# Side-chain replacements in a minibinder against a YCII-related protein

Our target was the YCII-related domain-containing protein from Hyphomonadaceae.

Target sequence: MAFELLIYPPDGADMDSAMRKRLKNWLDDLRAQDLLIFAGPLYPAGAANYVHRDSGSPQIEEGPVSNETHVVSGTEYVRCKTMEEALELASRHPALELSNTRIEVREVWGLFEDDQA

Starting minibinder: GPTVEEQIAETRRAIERILRRLGIDPAEFGIPGKYGLYDVLMKDDEGLEEDVDEFFRLLRELQELYRELWRLRRQ

Predicted structure:
Amino acid sequence: MAFELLIYPPDGADMDSAMRKRLKNWLDDLRAQDLLIFAGPLYPAGAANYVHRDSGSPQIEEGPVSNETHVVSGTEYVRCKTMEEALELASRHPALELSNTRIEVREVWGLFEDDQA
Amino acid sequence: GPTVEEQIAETRRAIERILRRLGIDPAEFGIPGKYGLYDVLMKDDEGLEEDVDEFFRLLRELQELYRELWRLRRQ
Repeated sequence: MAFELLIYPPDGADMDSAMRKRLKNWLDDLRAQDLLIFAGPLYPAGAANYVHRDSGSPQIEEGPVSNETHVVSGTEYVRCKTMEEALELASRHPALELSNTRIEVREVWGLFEDDQA
Repeated sequence: GPTVEEQIAETRRAIERILRRLGIDPAEFGIPGKYGLYDVLMKDDEGLEEDVDEFFRLLRELQELYRELWRLRRQ
């Protein structure tokens, strides 16, 4: 199974060299165990647009869907057998050293069984 | 002086130049199976620490420019 980790750092969080090394170490550990699928970089939330429709034609708005204190800044996709394993990996993510960081863990399924036919 | 939009465009181009110095094709950056953030972080171990520092400095600059743009547009 695959899980998506959605990283919500505190506003103004900085990727200094110490944090970069901790993130690399966490990613190295995942890669060594064949658990890392992809670490997905995102442009800043200010570069976002969203689409919605109430009626008629779709509407395009500038900015993220939410502009509150936490906006998703990156995603990691990991290969785990269970939600419990995914939560264990996420609990050791270096971003949690920053106060008020949130990591949302979501199961991704429906595609992984194509290769077993 | 340059507008915030012009500064964003220049900073984006500078990020592309740094990715090339790191040996990463900007057109393939952020594509699963090609290059992602981990590929940049690995360059610290290859003696390219100053270029990796520059990449993250430019990314922080871009973050601040987009925050300024957001502030101006929400008036």

All the structures and outcomes here were computed rather than measured, with each effect coming from a comparison of predicted interfaces.

## F56L, R60L and R67Y

We began on the binder's third helix, where F56 rested against target M15 and R20, while R60 and R67 formed salt bridges with target D14 and D11, respectively. As a result of these replacements, much predicted affinity was lost. The mutant could not be placed reliably on the target. Removing positive charges opposite aspartates was a plausible cause, though the lost aromatic ring may also have mattered. The starting design remained our baseline, the best design so far.

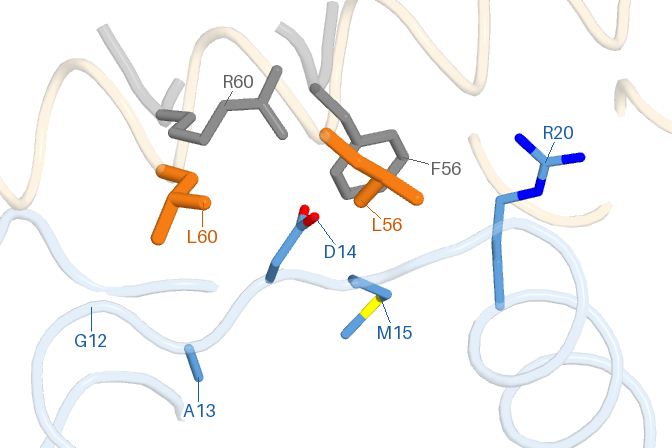
R60L and F56L near target D14, M15 and R20, with old side chains gray, new ones orange and target residues blue. The close-ups each come from a single predicted structure, whose polar contacts are dashed; the text goes by what most predictions agree on, which may be fewer bonds.

## G30A, Y38F and L62K

The binder's loop residue G30 grazed target F38 and P41. Y38, on the second helix, lay against target L27, D28, R31 and L36 and hydrogen-bonded to D28. L62, on the third, met target Y43 and P44.

This mutant's affinity was estimated to be far below the baseline's, and no dependable binding arrangement emerged. Losing the tyrosine hydroxyl, stiffening the loop or bringing charge to a nonpolar contact could each have been responsible.

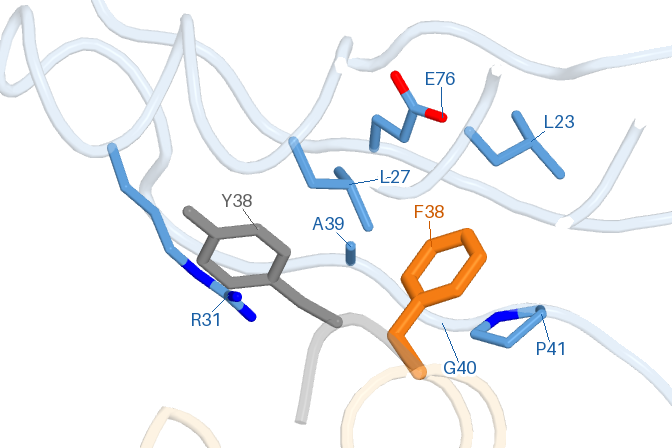
Y38F among target L23, L27, R31 and A39.

## W70R

Here we examined W70R, on the third helix, where tryptophan covered target G46, E62, G63 and P64. Predicted binding was enhanced, and the mutant became the baseline. Arginine kept only the contact with G46, while binder V52 gained one with target R20. A flexible, positive side chain may have suited the neighborhood of acidic E62, but the contacts alone did not explain the gain.

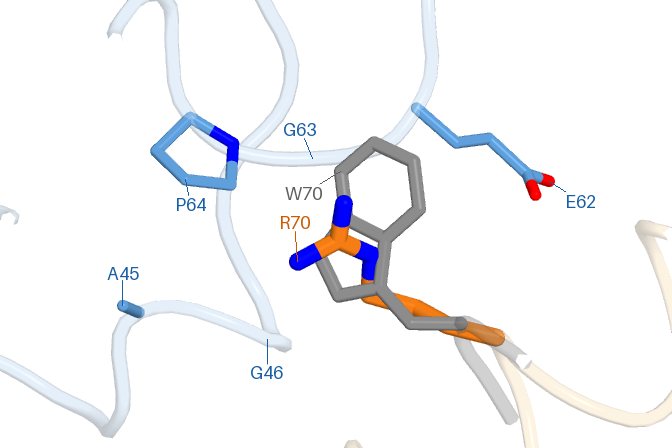
W70R beside target G46, E62, G63 and P64.

## I31Y

Back in the binder's loop, I31 made only glancing contact with target F38. Had the binder taken on I31Y, the expected result would have been a large loss of binding. With no trustworthy complex to inspect, we could only suppose that the larger ring crowded the interface or reshaped the loop. Isoleucine stayed.

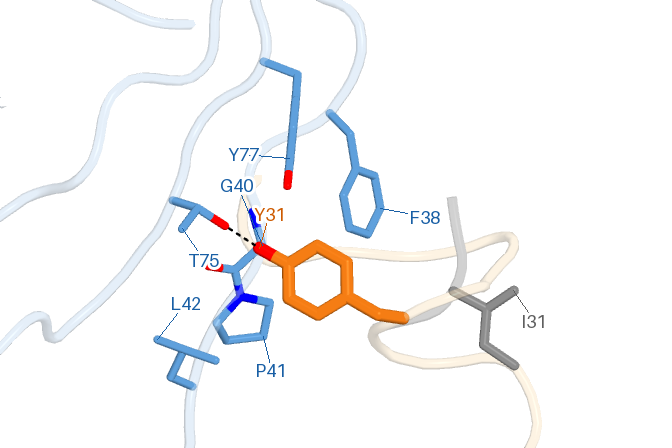
I31Y near target F38, P41 and Y77.

## L59Y

On the third helix, L59 scarcely reached target P44. Our calculations indicated that L59Y favored complex formation, and it was carried forward. The tyrosine settled against target Y43 and P44 and hydrogen-bonded to the backbone of target L42. Its reach probably helped: tyrosine offers a flat face for aromatic and proline rings, along with a hydroxyl for an exposed backbone group.

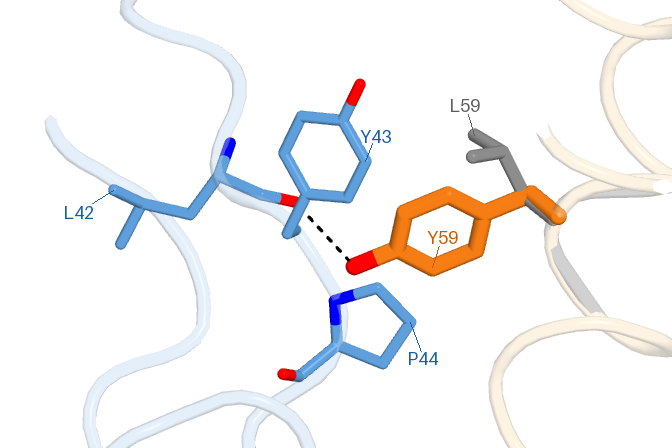
L59Y alongside target L42, Y43 and P44.

## D44I, D53E and Q63D

D44, on the second helix, and D53, on the third, both formed salt bridges with target R20, while binder Q63 touched target P44. Against the baseline, this mutant won on predicted affinity, and all three replacements were kept.

I44 lay against target K21 and K24, whose long carbon chains offer nonpolar surface. E53 preserved the bridge to R20 and added a hydrogen bond to target S17. D63 still touched P44 and now hydrogen-bonded to the backbone of target G46. Elsewhere, binder D45, R67 and R70 gained packing, while L41, V52 and F56 lost some. Any of the replacements might have supplied the benefit.

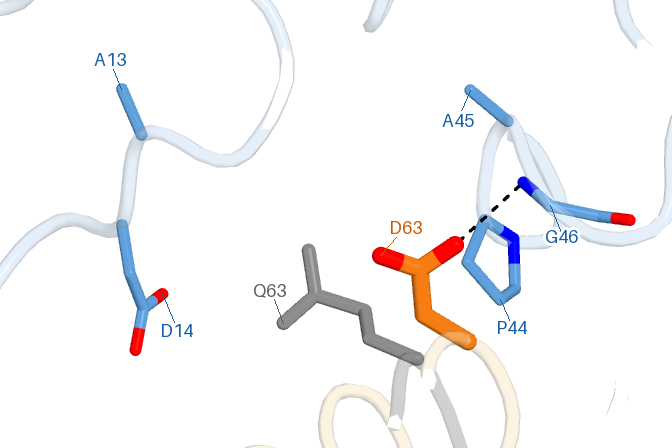
Q63D near target P44, A45 and G46.

## R73T

Near the binder's C-terminus, R73 leaned on target E62 and formed a salt bridge with it. As a result of R73T, predicted affinity was neither clearly gained nor lost, so the baseline stood. Threonine hydrogen-bonded to the same glutamate, suggesting that a neutral polar partner could serve about as well as a charged one.

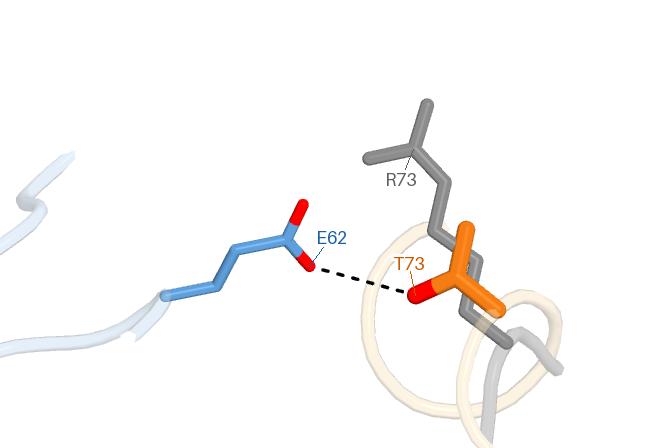
R73T opposite target E62.

## R12M

From the first helix, R12 reached across to target Y43. The R12M mutant's affinity was estimated to be close to the baseline's, and arginine stayed. Methionine also touched Y43, although binder L62 no longer did. This position apparently contributed through its long side chain more than its charge.

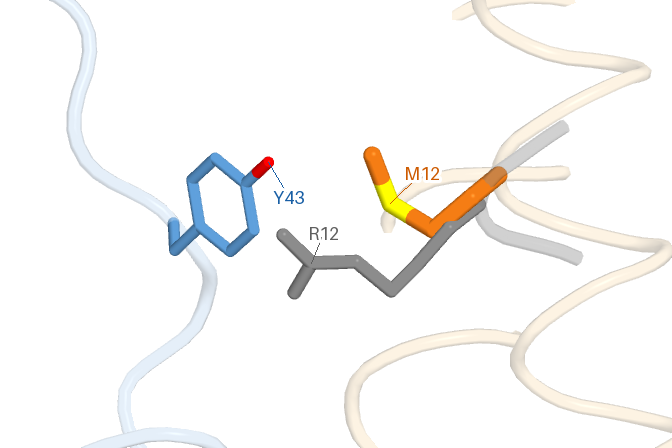
R12M next to target Y43.

## I44Y and R73H

Here we examined replacements of I44, which lay against target K21 and K24, and R73, the salt-bridge partner of target E62. Modelled binding was enhanced, giving us a new baseline.

Y44 retained the lysine contacts and added both packing and a hydrogen bond with target R20. H73 rested against E62 and hydrogen-bonded to it. A tyrosine seemed well suited to those long basic side chains, with their nonpolar stems and polar tips, but we could not separate its contribution from the histidine's.

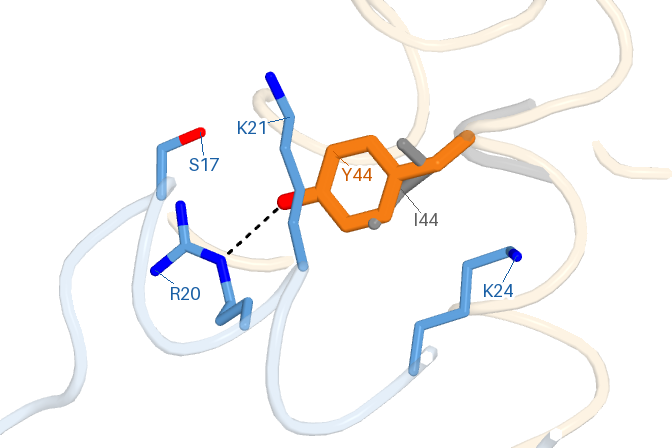
I44Y among target S17, R20, K21 and K24.

## L37N

On the second helix, L37 touched target A39, and the two residues shared a hydrogen bond between their backbones. Had the binder adopted L37N, the predicted result would have been a severe loss of binding. Asparagine met target P41 instead, and binder R67 lost contact with target G46. Although asparagine has the same backbone groups, leucine's nonpolar side chain probably held them in position for that hydrogen bond. Leucine was retained.

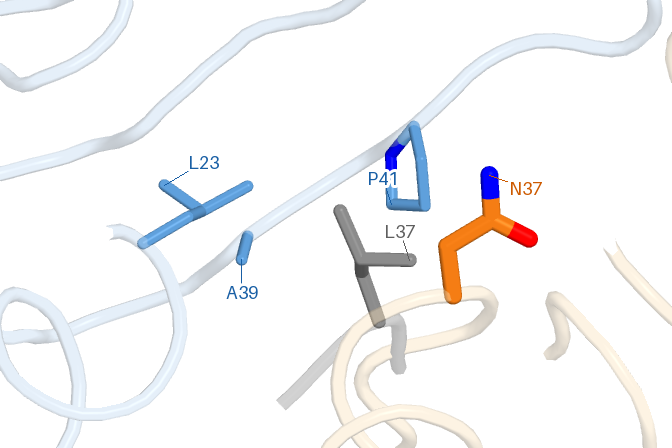
L37N near target L23, A39 and P41.

## L62W

Binder L62 sat against target Y43 and P44. Our calculations indicated that L62W was roughly neutral toward complex formation, and it was not kept. Tryptophan had the same partners, and binder Y59 gained a hydrogen bond to the Y43 backbone. However, binder R12 lost contact with Y43, and R70 lost its hydrogen bond to the backbone of target G46. Those shifts may have cancelled out.

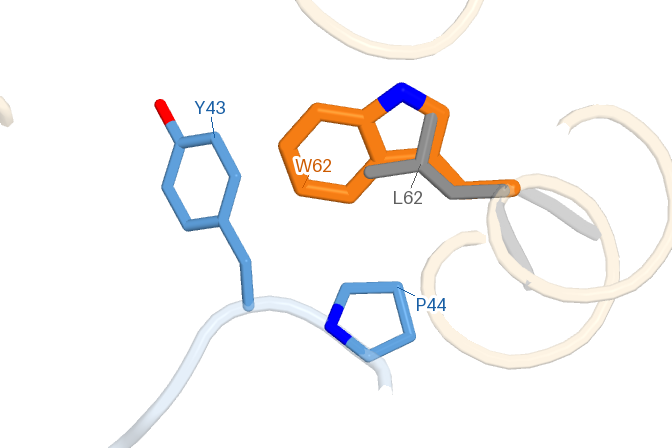
L62W beside target Y43 and P44.

## L62V and D63Q

This mutant shortened L62, which touched target Y43 and P44, and restored glutamine at D63, which touched P44 and hydrogen-bonded to the backbone of target G46. Against the baseline, it lost on predicted affinity and was set aside.

Both new residues contacted only P44, and binder R67 lost its salt bridge to target D11. Valine may have been too short for Y43, or glutamine a poorer backbone partner than aspartate, or both.

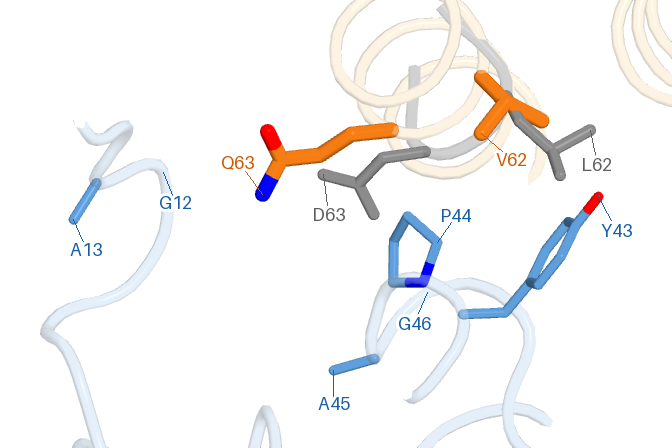
D63Q and L62V near target Y43, P44 and G46.

## G33I and Y59K

The binder's loop residue G33 brushed target F38, while Y59 lay on target Y43 and P44 and hydrogen-bonded to the L42 backbone. As a result of these replacements, computed affinity fell, and neither was kept.

I33 found no consistent partner, and K59 retained only P44. Binder Y35 picked up contacts with target R31, L36 and A39, evidently without compensating. Losing tyrosine's interactions was a likely cause, consistent with L59Y, though the loop replacement may have contributed.

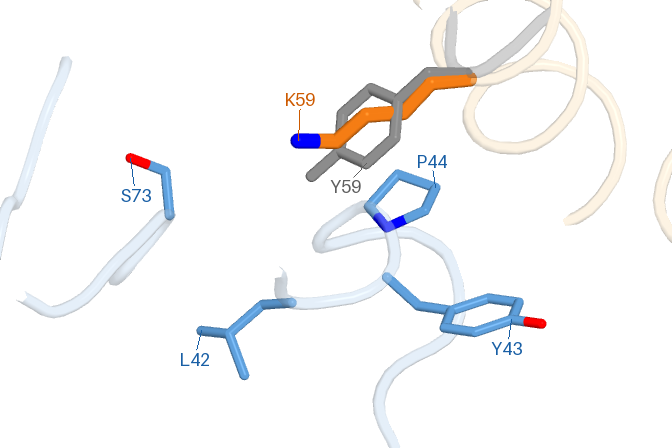
Y59K alongside target L42, Y43, P44 and S73.

## G30D and M42Y

Both binder residues were peripheral: G30 skimmed target F38 and P41, and M42, on the second helix, skimmed target K24 and R31. The mutant's affinity was estimated to be far lower than that of the baseline, which stayed in place.

The new side chains hardly engaged the target either, but binder L37 lost its packing and backbone hydrogen bond with target A39, and binder Y38 lost target L36. The damage therefore looked indirect, perhaps through a displaced loop or helix.

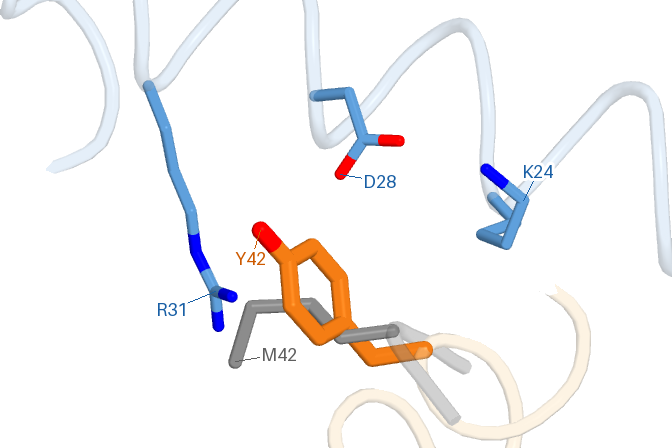
M42Y near target K24, D28 and R31.

## R12F and R70Y

Here we examined aromatic replacements for R12, which touched target Y43, and R70, which by now touched target E62 and G63 and hydrogen-bonded to the G46 backbone. Predicted binding was essentially unaffected, so both arginines remained.

F12 still met Y43, while Y70 contacted target A47, E62 and G63 and hydrogen-bonded to target N49. New interactions seemingly made up for old ones, which cautioned us against attributing the earlier W70R gain to charge alone.

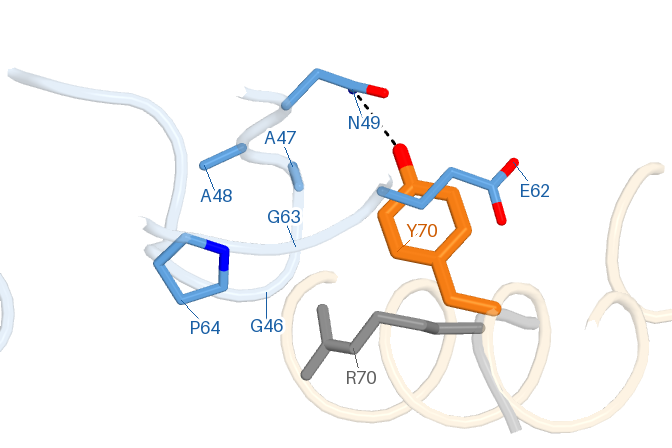
R70Y among target G46, A47, N49, E62 and G63.

## R70Q

This mutant changed R70 alone, with its hydrogen bond to the target's G46 backbone and its contacts with E62 and G63. Had the binder taken on R70Q, we would have expected little change in binding. Glutamine preserved the hydrogen bond and the E62 contact, again suggesting that positive charge was dispensable here. The baseline was unchanged.

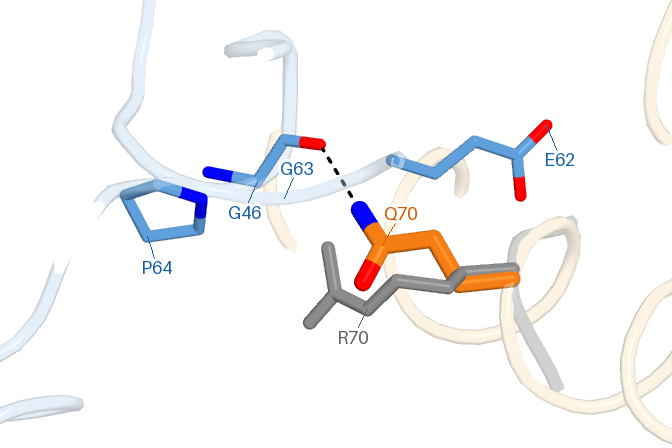
R70Q beside target G46, E62 and G63.

## G36I

In the loop just before the second helix, G36 lightly touched target F38, A39 and P41. Our calculations indicated that G36I strongly disfavored complex formation, so glycine stayed.

Isoleucine made no lasting contact. Binder F29 and P32 came away from target P41 and F38, respectively, and binder L37 lost its backbone hydrogen bond to target A39 while gaining contact with P41. Most likely, a branched side chain could not fit the space or backbone shape that glycine allowed.

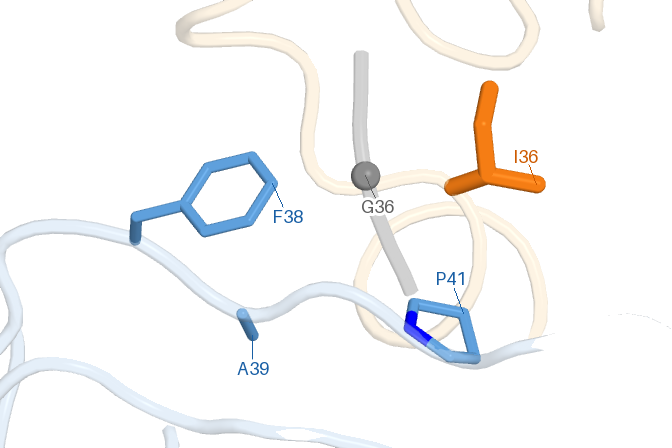
G36I near target F38, A39 and P41.

## D44Y, D53E, L59Y, Q63D, W70R and R73H together

The best design overall carried these six replacements, with position 44 passing through isoleucine on the way. It was predicted to bind far better than the starting design, and its interface was modelled with confidence.

Final sequence: GPTVEEQIAETRRAIERILRRLGIDPAEFGIPGKYGLYDVLMKYDEGLEEDVEEFFRLYRELDELYRELRRLHRQ

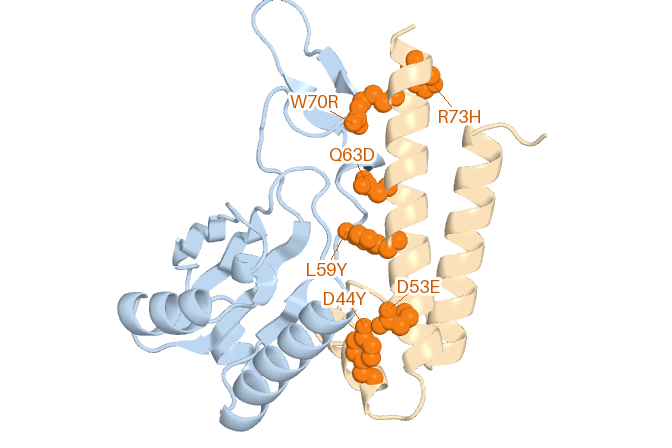
The whole final complex, with the target pale blue, the binder pale orange and side chains that differ from the start as orange spheres.

So what did this target want? Around the second helix, the predictions favored a binder with glycine at 36 and nonpolar leucine at 37, preserving the backbone hydrogen bond to target A39, and with Y38 against target L27, D28 and R31. The target's basic R20, K21 and K24 were matched by tyrosine at 44 and acidic residues at 45, 49 and 53.

Along the third helix, they favored tyrosine at 59 and a sizeable nonpolar residue at 62 against target Y43 and P44. The best design also had aspartate at 63 for the target's G46 backbone and arginines at 60 and 67 for its aspartates, though these were only varied in combination. Positions 12, 70 and 73 were more forgiving, accepting nonpolar side chains at 12 and several hydrogen-bonding ones at 70 and 73.

The predictions argued against tryptophan at 70, asparagine at 37 and added bulk in the binder's loop, especially at 31 and 36, even though those loop residues scarcely touched the target.